Student: The target is a thermonuclease from Planctomycetota, with this sequence: MFEYRARILRVIDGDTVEAEIDLGFRVSLRATLRLAGIDTPELRGPTRDAGRAATDYLELLLSKLAGPERQVTVRTQKDRTGKYGRYLADLVAGNRNLNEALVLAGHARPMED

The starting nanobody is: QVQLQESGGGLVQPGGSLRLSCAASGFTISEVALSWVRQAPGEGREWVSRIPVTGGGAYYADSVKGRFTIARDNVKNTLYLLMDSLKSDDTAVYYCARPELRLLSGRYSYYWGQGTQVTVSS

The predicted pose of the binder on its target:
């Protein structure tokens, strides 16, 4: 388990964010993070309303738990990436796992890799 | 203690309608998402519908979209599945489910009810 401090730059959809990840030694990485182990509806096409609801809920979680700088802890196992270079991670803010919070609220389904 | 009790199943002809109920105790249904899941004989469990806590409205599997409606009655602490235009493929035991997750566990689990049988046949 690896943990990094990060700032969420924007929410792309309910299970995907862009973040600036602090790697230590004054080095940062801007990367796309995919929330591991969950699936949310797509923002485009026939699921767009549900996708917007999931996206808005993640924004709400960040606004309530990550403060004005949107700081989170990124948890990952090694540099796991998906097919298109998105890193798989859990996001933690305010001692809450945001991946799990989306599932508990019904905006995400559990999904195994 | 969390309990879910499904009822309202039965035998119905194709094209018919049923309303399933899931009485919840041990928690407030407005505070957590709830789902309907079904299992036909010899099959795995198939997700049917989910109602989130807030926003977006309900989600439905493609196989039931337009025919089934999930609803929550917060006063009675009861979840419903309104099933219209029933087909033989809808024959299954229907369960309501509530997620239970452990922080940082990585495992996903659910509380389940005992189920209610829906049979659609001529």
């Amino acid at each position: 388990m690896f943990e990094y401090r990060a700032r969420i730059l924007r929410v792309i959809d309910g299970d995907t964010v862009e973040a600036e990840i602090d790697l230590g030694f004054r080095v940062s990485l801007r990367a796309t993070l995919r929330l591991a182990g969950i699936d949310t509806p797509e923002l485009r096409g026939p699921t767009r309303d549900a996708g917007r609801a999931a996206t808005d809920y993640l924004e709400l979680l960040l606004s309530k738990l990550a403060g004005p700088e949107r700081q989170v802890t990124v948890r990952t196992q090694k540099d796991r990436t998906g097919k298109y270079g998105r890193y798989l991670a859990d996001l933690v803010a305010g001692n809450r796992n945001l991946n799990e919070a989306l599932v508990l609220a019904g905006h995400a389904r559990p999904m195994e890799d | 203690q969390v309990q879910l009790q499904e009822s309202g199943g039965g035998l119905v002809q194709p094209g018919g309608s049923l309303r399933l109920s899931c009485a919840a105790s041990g928690f407030t249904i407005s505070e957590v998402a709830l789902s309907w899941v079904r299992q036909a004989p010899g099959e795995g469990r198939e997700w049917v519908s989910r109602i989130p806590v807030t926003g977006g409205g309900a989600y439905y599997a493609d196989s039931v979209k337009g025919r089934f409606t999930i609803a929550r009655d917060n006063v009675k602490n009861t979840l419903y599945l309104l099933m219209d235009s029933l087909k033989s493929d809808d024959t299954a035991v229907y369960y309501c489910a509530r997620p239970e997750l452990r922080l940082l566990s990585g495992r996903y689990s659910y509380y389940w009810g005992q189920g209610t049988q829906v049979t659609v046949s001529s």

All structures and outcomes here are computed, not measured, with each effect judged by comparing predicted interfaces.

Numbering sequentially along each chain, the first step is Thr54Gly in the binder's CDR2. What happens?

Tutor: The starting nanobody has no reliable placement on the target, so Thr54 has no contacts to assign. The mutation is predicted to be neutral. The placement stays uncertain, and the parent sequence is unchanged.

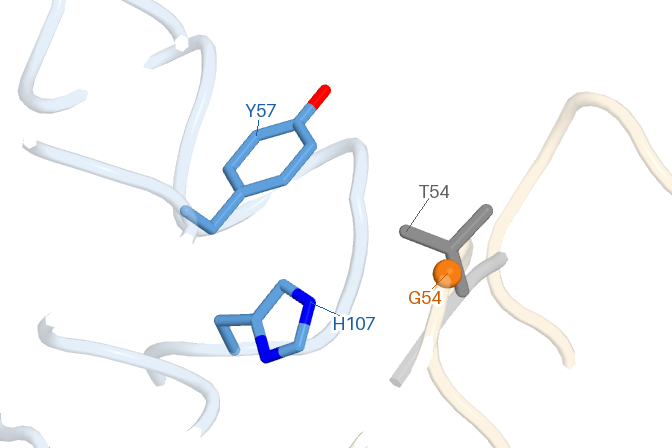
Thr54Gly with target Tyr57 and His107, showing the old side chain in gray, the new one in orange and target residues in blue. Each close-up shows one of several predicted models, with close polar atoms joined by dashes; a bond that most other predictions lack is treated as absent in the text.

Student: What about Gly55Arg, next door?

Tutor: Gly55 likewise has no defined partners. The modelled interaction stays about the same. Adding a long, charged side chain here does not settle the nanobody on the target, so Gly55 stays.

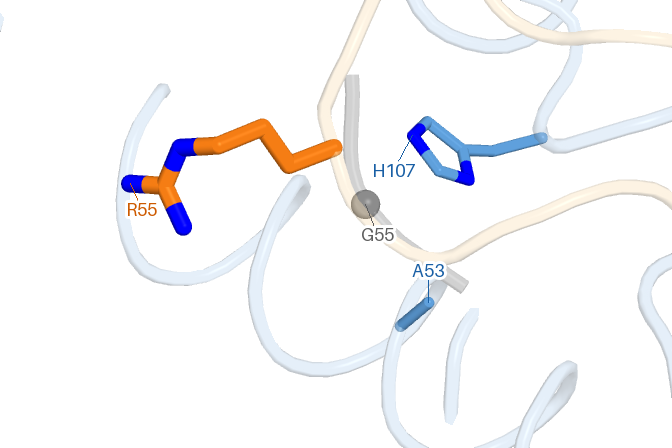
Gly55Arg with target Ala53 and His107.

Student: And Tyr108Trp, in CDR3?

Tutor: What Tyr108 touches is equally uncertain. This mutation is predicted to stabilize the complex greatly, and it enters the parent sequence. The nanobody now takes a defined position, with Trp108 against target Glu100, Val103, Leu104 and Pro110. The larger indole ring probably covers this mostly nonpolar patch better than tyrosine can, providing an anchor.

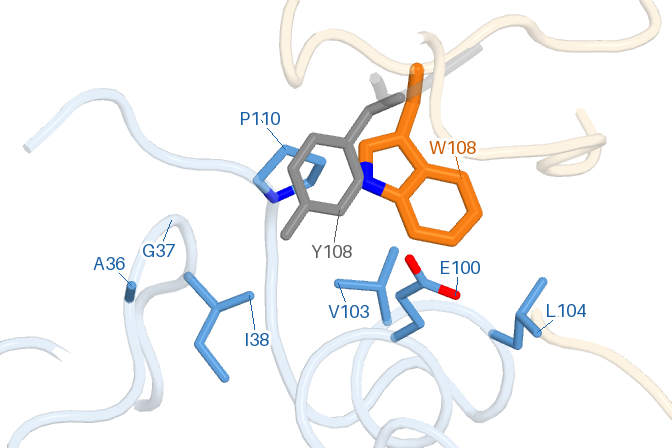
Tyr108Trp with target residues including Glu100, Val103, Leu104 and Pro110.

Student: How does Pro52Leu in CDR2 fare?

Tutor: Pro52 rests on target Gly106 and His107. With leucine, the modelled interaction gets weaker, so proline stays. Leu52 touches the same pair, but contacts shift elsewhere. For example, the backbone of binder Thr54 loses a hydrogen bond to target His107, while binder Arg102 and Trp108 gain bonds to the target backbone at Ala36 and Gly37. Proline's compact, rigid ring may hold CDR2 in a better-fitting shape.

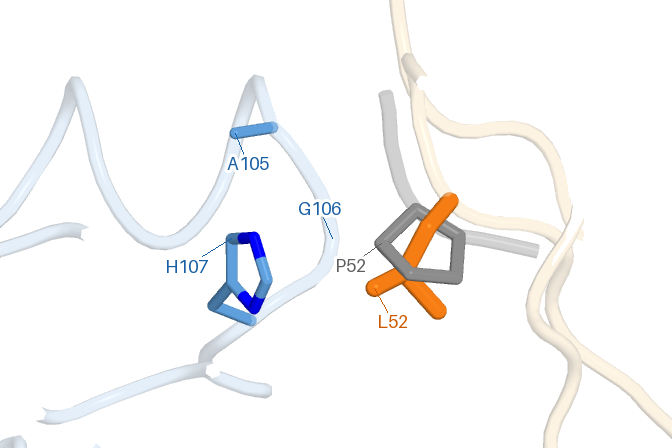
Pro52Leu with target Ala105, Gly106 and His107.

Student: What does Arg50Thr do, also in CDR2?

Tutor: Arg50 lies against target Gly106 and hydrogen-bonds to its backbone. The mutation is predicted to be beneficial and is carried forward. Thr50 still touches Gly106, and binder Tyr59 takes over the hydrogen bond. Tyr59 and framework Trp47 both gain contact with target Arg109, although the bond from binder Thr54 to target His107 goes. Removing a bulky positive side chain plausibly lets the target's own arginine approach those aromatic rings.

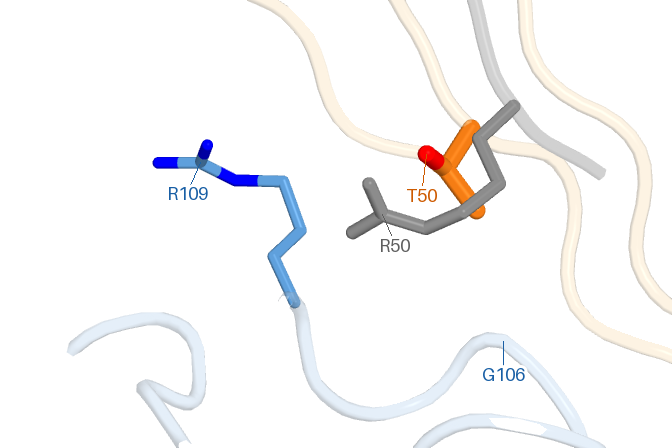
Arg50Thr with target Gly106 and Arg109.

Student: And Gly57Ile, further along that loop?

Tutor: Gly57 only grazes Asp49, Ala50 and Ala53 on a target helix. The modelled interaction gets stronger, and Ile57 joins the parent sequence. It packs against target Asp49 and Ala50, probably filling space that glycine leaves empty. That seems to outweigh the loss of a backbone hydrogen bond between binder Ala33 and target Leu104.

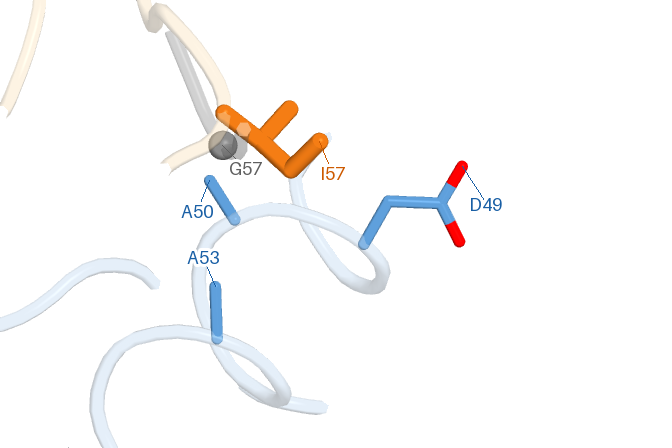
Gly57Ile with target Asp49, Ala50 and Ala53.

Student: The next step is Pro99Ile, in CDR3. What is the result?

Tutor: Pro99 sits against target Leu104. Isoleucine is predicted to destabilize the complex severely and is not kept. The nanobody can no longer be placed reliably, so there are no new contacts to read. Proline restricts the backbone, and CDR3 may need that restraint to present its other side chains.

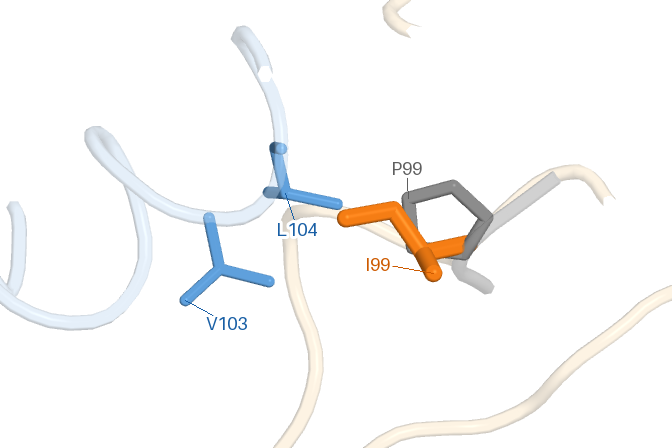
Pro99Ile overlaid on the parent's pose, with target Val103 and Leu104.

Student: What about Val53Ala in CDR2?

Tutor: Val53 meets target Ala105 through both packing and a hydrogen bond between their backbones. The modelled interaction becomes much weaker, so valine remains. Ala53 keeps the hydrogen bond but loses the packing, and binder Tyr59 loses contact with target Arg109. The backbone bond alone appears insufficient without valine's nonpolar bulk beside it.

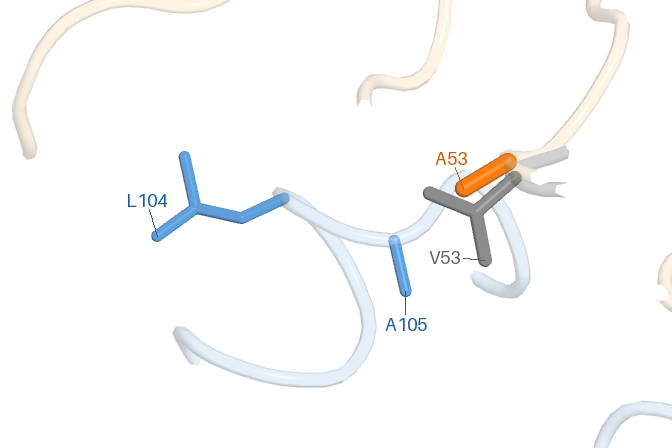
Val53Ala with target Leu104 and Ala105.

Student: The binder has its own Glu100, in CDR3. What does Glu100Gly do?

Tutor: That glutamate only brushes target Leu104. The mutation is predicted to be strongly deleterious and is dropped. No dependable arrangement of the complex remains, which such a slight contact does not explain. The glutamate may support the shape of CDR3.

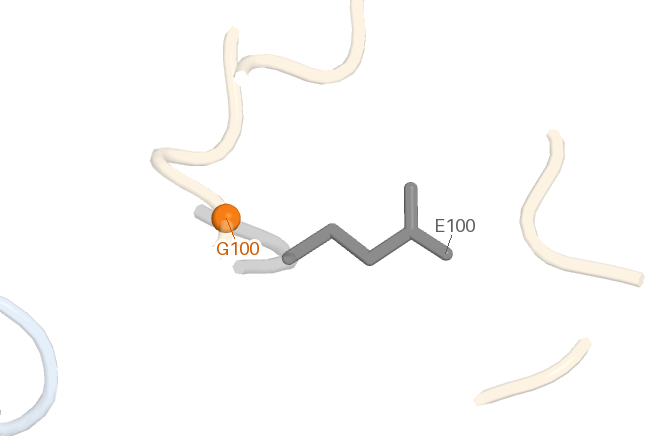
Binder Glu100Gly, with no target residue near enough to draw.

Student: Returning to position 57, how does Ile57Thr compare?

Tutor: Ile57 leans on target Asp49 and Ala50. Threonine makes the modelled interaction far weaker, so the parent sequence keeps isoleucine. Thr57 touches the same residues, and the backbone bond from binder Ala33 to target Leu104 even returns, so the contacts do not account for the drop. Perhaps the smaller, more polar side chain buries less favorably against the helix.

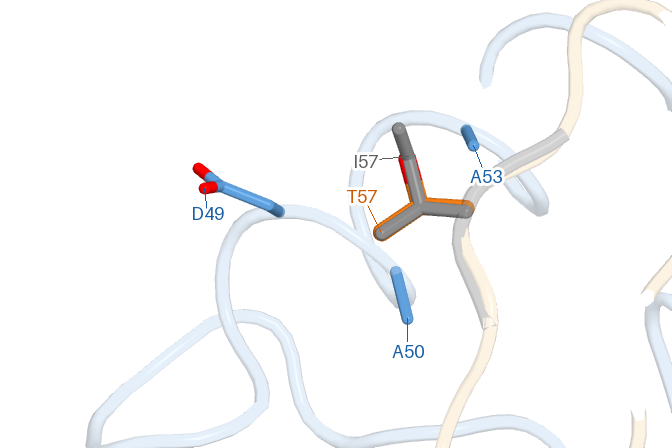
Ile57Thr with target Asp49, Ala50 and Ala53.

Student: What happens with Trp108Glu?

Tutor: Trp108 covers target Glu100, Val103, Leu104 and Pro110. A large destabilization of the complex is predicted, and tryptophan stays. The variant has no trustworthy docked position. Glutamate probably fails to cover the nonpolar patch, and it would also bring a negative charge close to target Glu100.

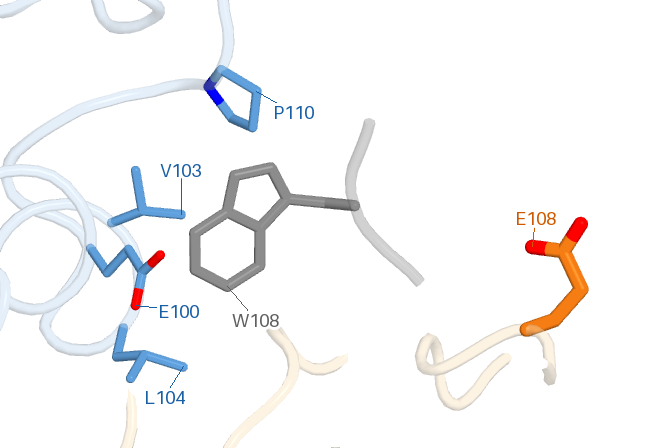
Trp108Glu overlaid on the parent's pose, with target Glu100, Val103, Leu104 and Pro110.

Student: And an uncharged residue there, Trp108Ser?

Tutor: Starting from the same tryptophan contacts, this too is predicted to be strongly deleterious and is set aside. Ser108 hardly reaches target Glu100, Val103 and Pro110. Binder Pro99 and Leu101 pick up contacts on that patch, but losses elsewhere include the salt bridge from binder Arg102 to target Asp90. Together with tyrosine and glutamate, serine suggests that this site needs tryptophan's broad nonpolar surface.

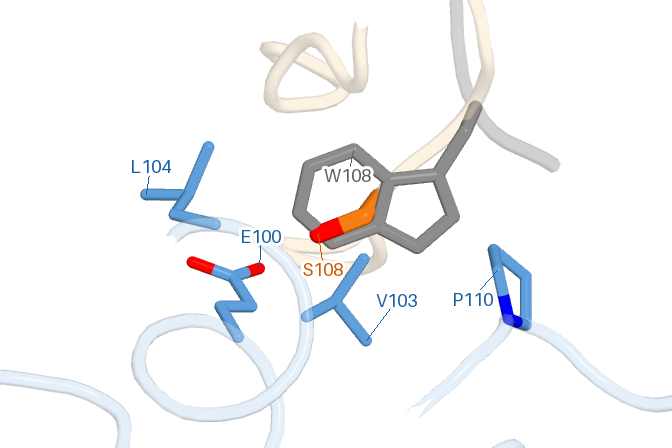
Trp108Ser with target Glu100, Val103, Leu104 and Pro110.

Student: What does Ile57Met give?

Tutor: Isoleucine's partners are again target Asp49 and Ala50. Methionine is predicted to destabilize the complex, though less than threonine, and is not adopted. The contacts are unchanged and offer no explanation. One reading is that nonpolar bulk helps here, and that branched isoleucine fits better than flexible methionine.

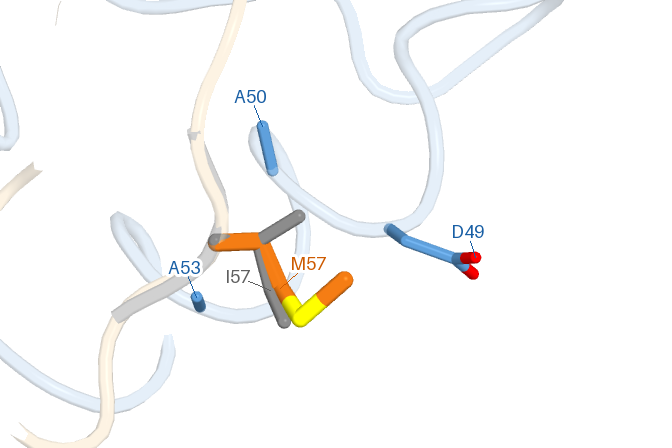
Ile57Met with target Asp49, Ala50 and Ala53.

Student: How about Pro52Arg?

Tutor: In the parent sequence, Pro52 contacts target Gly106 and His107. The modelled interaction weakens sharply, so proline is retained. Arg52 touches target Ala50 and Gly106 and hydrogen-bonds to His107 and the Gly106 backbone, but the nanobody shifts. Although CDR3 gains contacts, binder Ala33, Thr50 and Ile57 lose their packing against target Ala105, Gly106 and Asp49, respectively. As with leucine, a larger residue seems to disturb the surrounding fit, and new hydrogen bonds do not compensate.

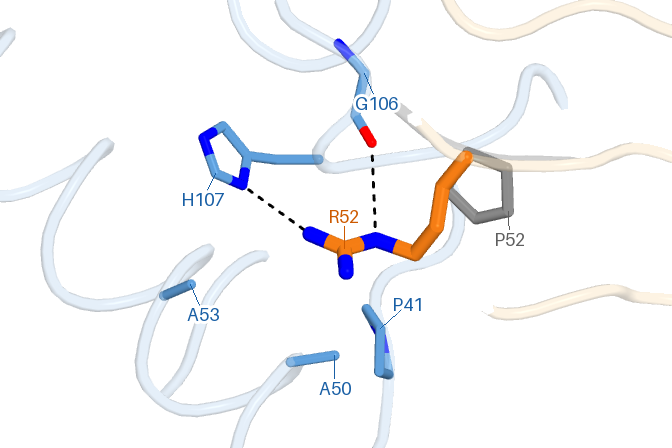
Pro52Arg with the parent overlaid on the new pose, showing target Pro41, Ala50, Ala53, Gly106 and His107.

Student: What is predicted for Val53Gly?

Tutor: Val53 has its packing and backbone bond with target Ala105. Glycine is predicted to destabilize the complex greatly and is not carried forward. The nanobody's position becomes uncertain. Glycine removes even more side chain than alanine does, and its flexibility may loosen the backbone pairing too.

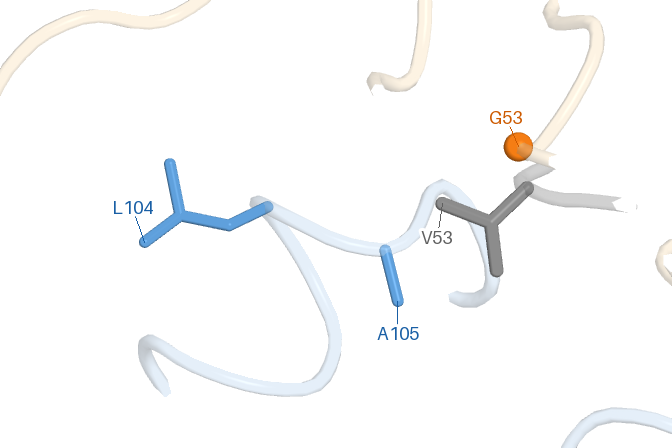
Val53Gly with target Leu104 and Ala105.

Student: And Arg102Asp, in CDR3?

Tutor: Arg102 forms salt bridges with target Asp90 and Glu100 and also lies against the latter. With aspartate the modelled interaction is far weaker, so arginine stays. No reliable placement emerges. The likely cause is that a short, negative side chain cannot bridge those acidic residues and would repel them.

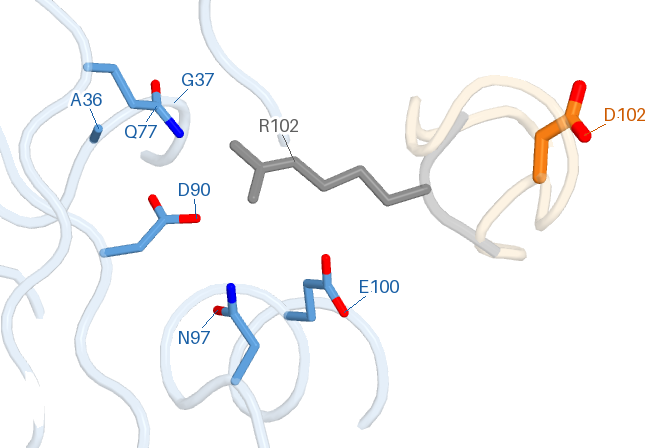
Arg102Asp overlaid on the parent's pose, with target residues including Asp90, Asn97 and Glu100.

Student: What about Glu100Tyr in the binder?

Tutor: Binder Glu100 has only its glancing contact with target Leu104. Tyrosine is predicted to be highly deleterious, leaving the parent sequence as it is. Tyr100 finds no consistent partner on the target, and the neighboring contacts rearrange. Binder Pro99 trades target Leu104 for Val103, and binder Leu101 meets target Glu100. Binder Arg102 loses its packing there, along with its salt bridge to target Asp90. As with glycine, this suggests that the glutamate acts indirectly, by organizing CDR3.

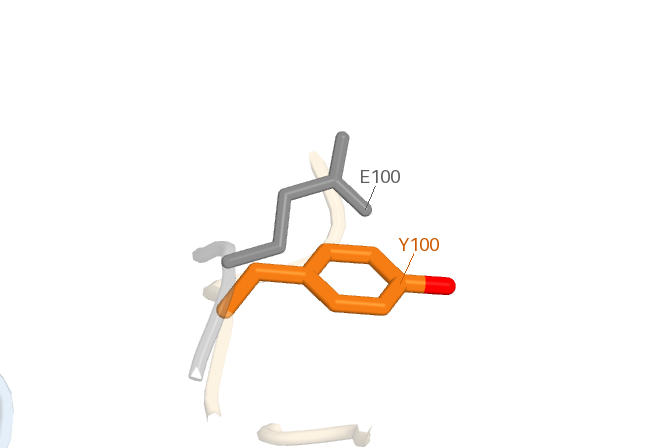
Binder Glu100Tyr, with no target residue near enough to draw.

Student: Which design comes out best overall?

Tutor: The one carrying Tyr108Trp, Arg50Thr and Gly57Ile. Its predicted interaction is far stronger than that of the starting nanobody, though the interface is modelled with only moderate confidence.

Its sequence is: QVQLQESGGGLVQPGGSLRLSCAASGFTISEVALSWVRQAPGEGREWVSTIPVTGGIAYYADSVKGRFTIARDNVKNTLYLLMDSLKSDDTAVYYCARPELRLLSGRWSYYWGQGTQVTVSS

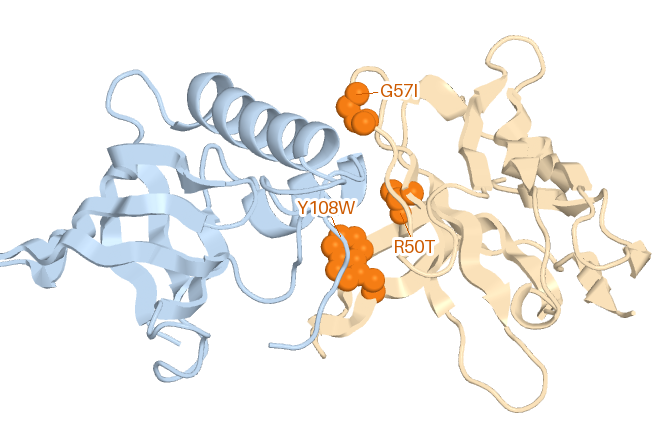
The whole final complex, with the target in pale blue, the binder in pale orange and side chains that differ from the start as orange spheres.

Student: So what does this target want from a binder?

Tutor: In CDR3, the predictions favor tryptophan at 108 to cover the target patch around Val103, Leu104 and Pro110, and arginine at 102 to pair with target Asp90 and Glu100. They also favor keeping binder Pro99 and Glu100, probably for the loop's shape.

In CDR2, they favor compact proline at 52, valine at 53 against target Ala105, and branched, nonpolar isoleucine at 57 against target Asp49 and Ala50. Threonine is preferred to arginine at 50, apparently letting binder Trp47 and Tyr59 meet target Arg109. Those aromatic residues and binder Ala33 belong to the modelled interface, but no step tests them directly.

The predictions argue against negative charge at binder positions 102 and 108, smaller side chains at 53, 57 and 108, and larger ones at 52. They also caution against assuming that extra hydrogen bonds mean a better fit, or that a residue with little target contact is free to change.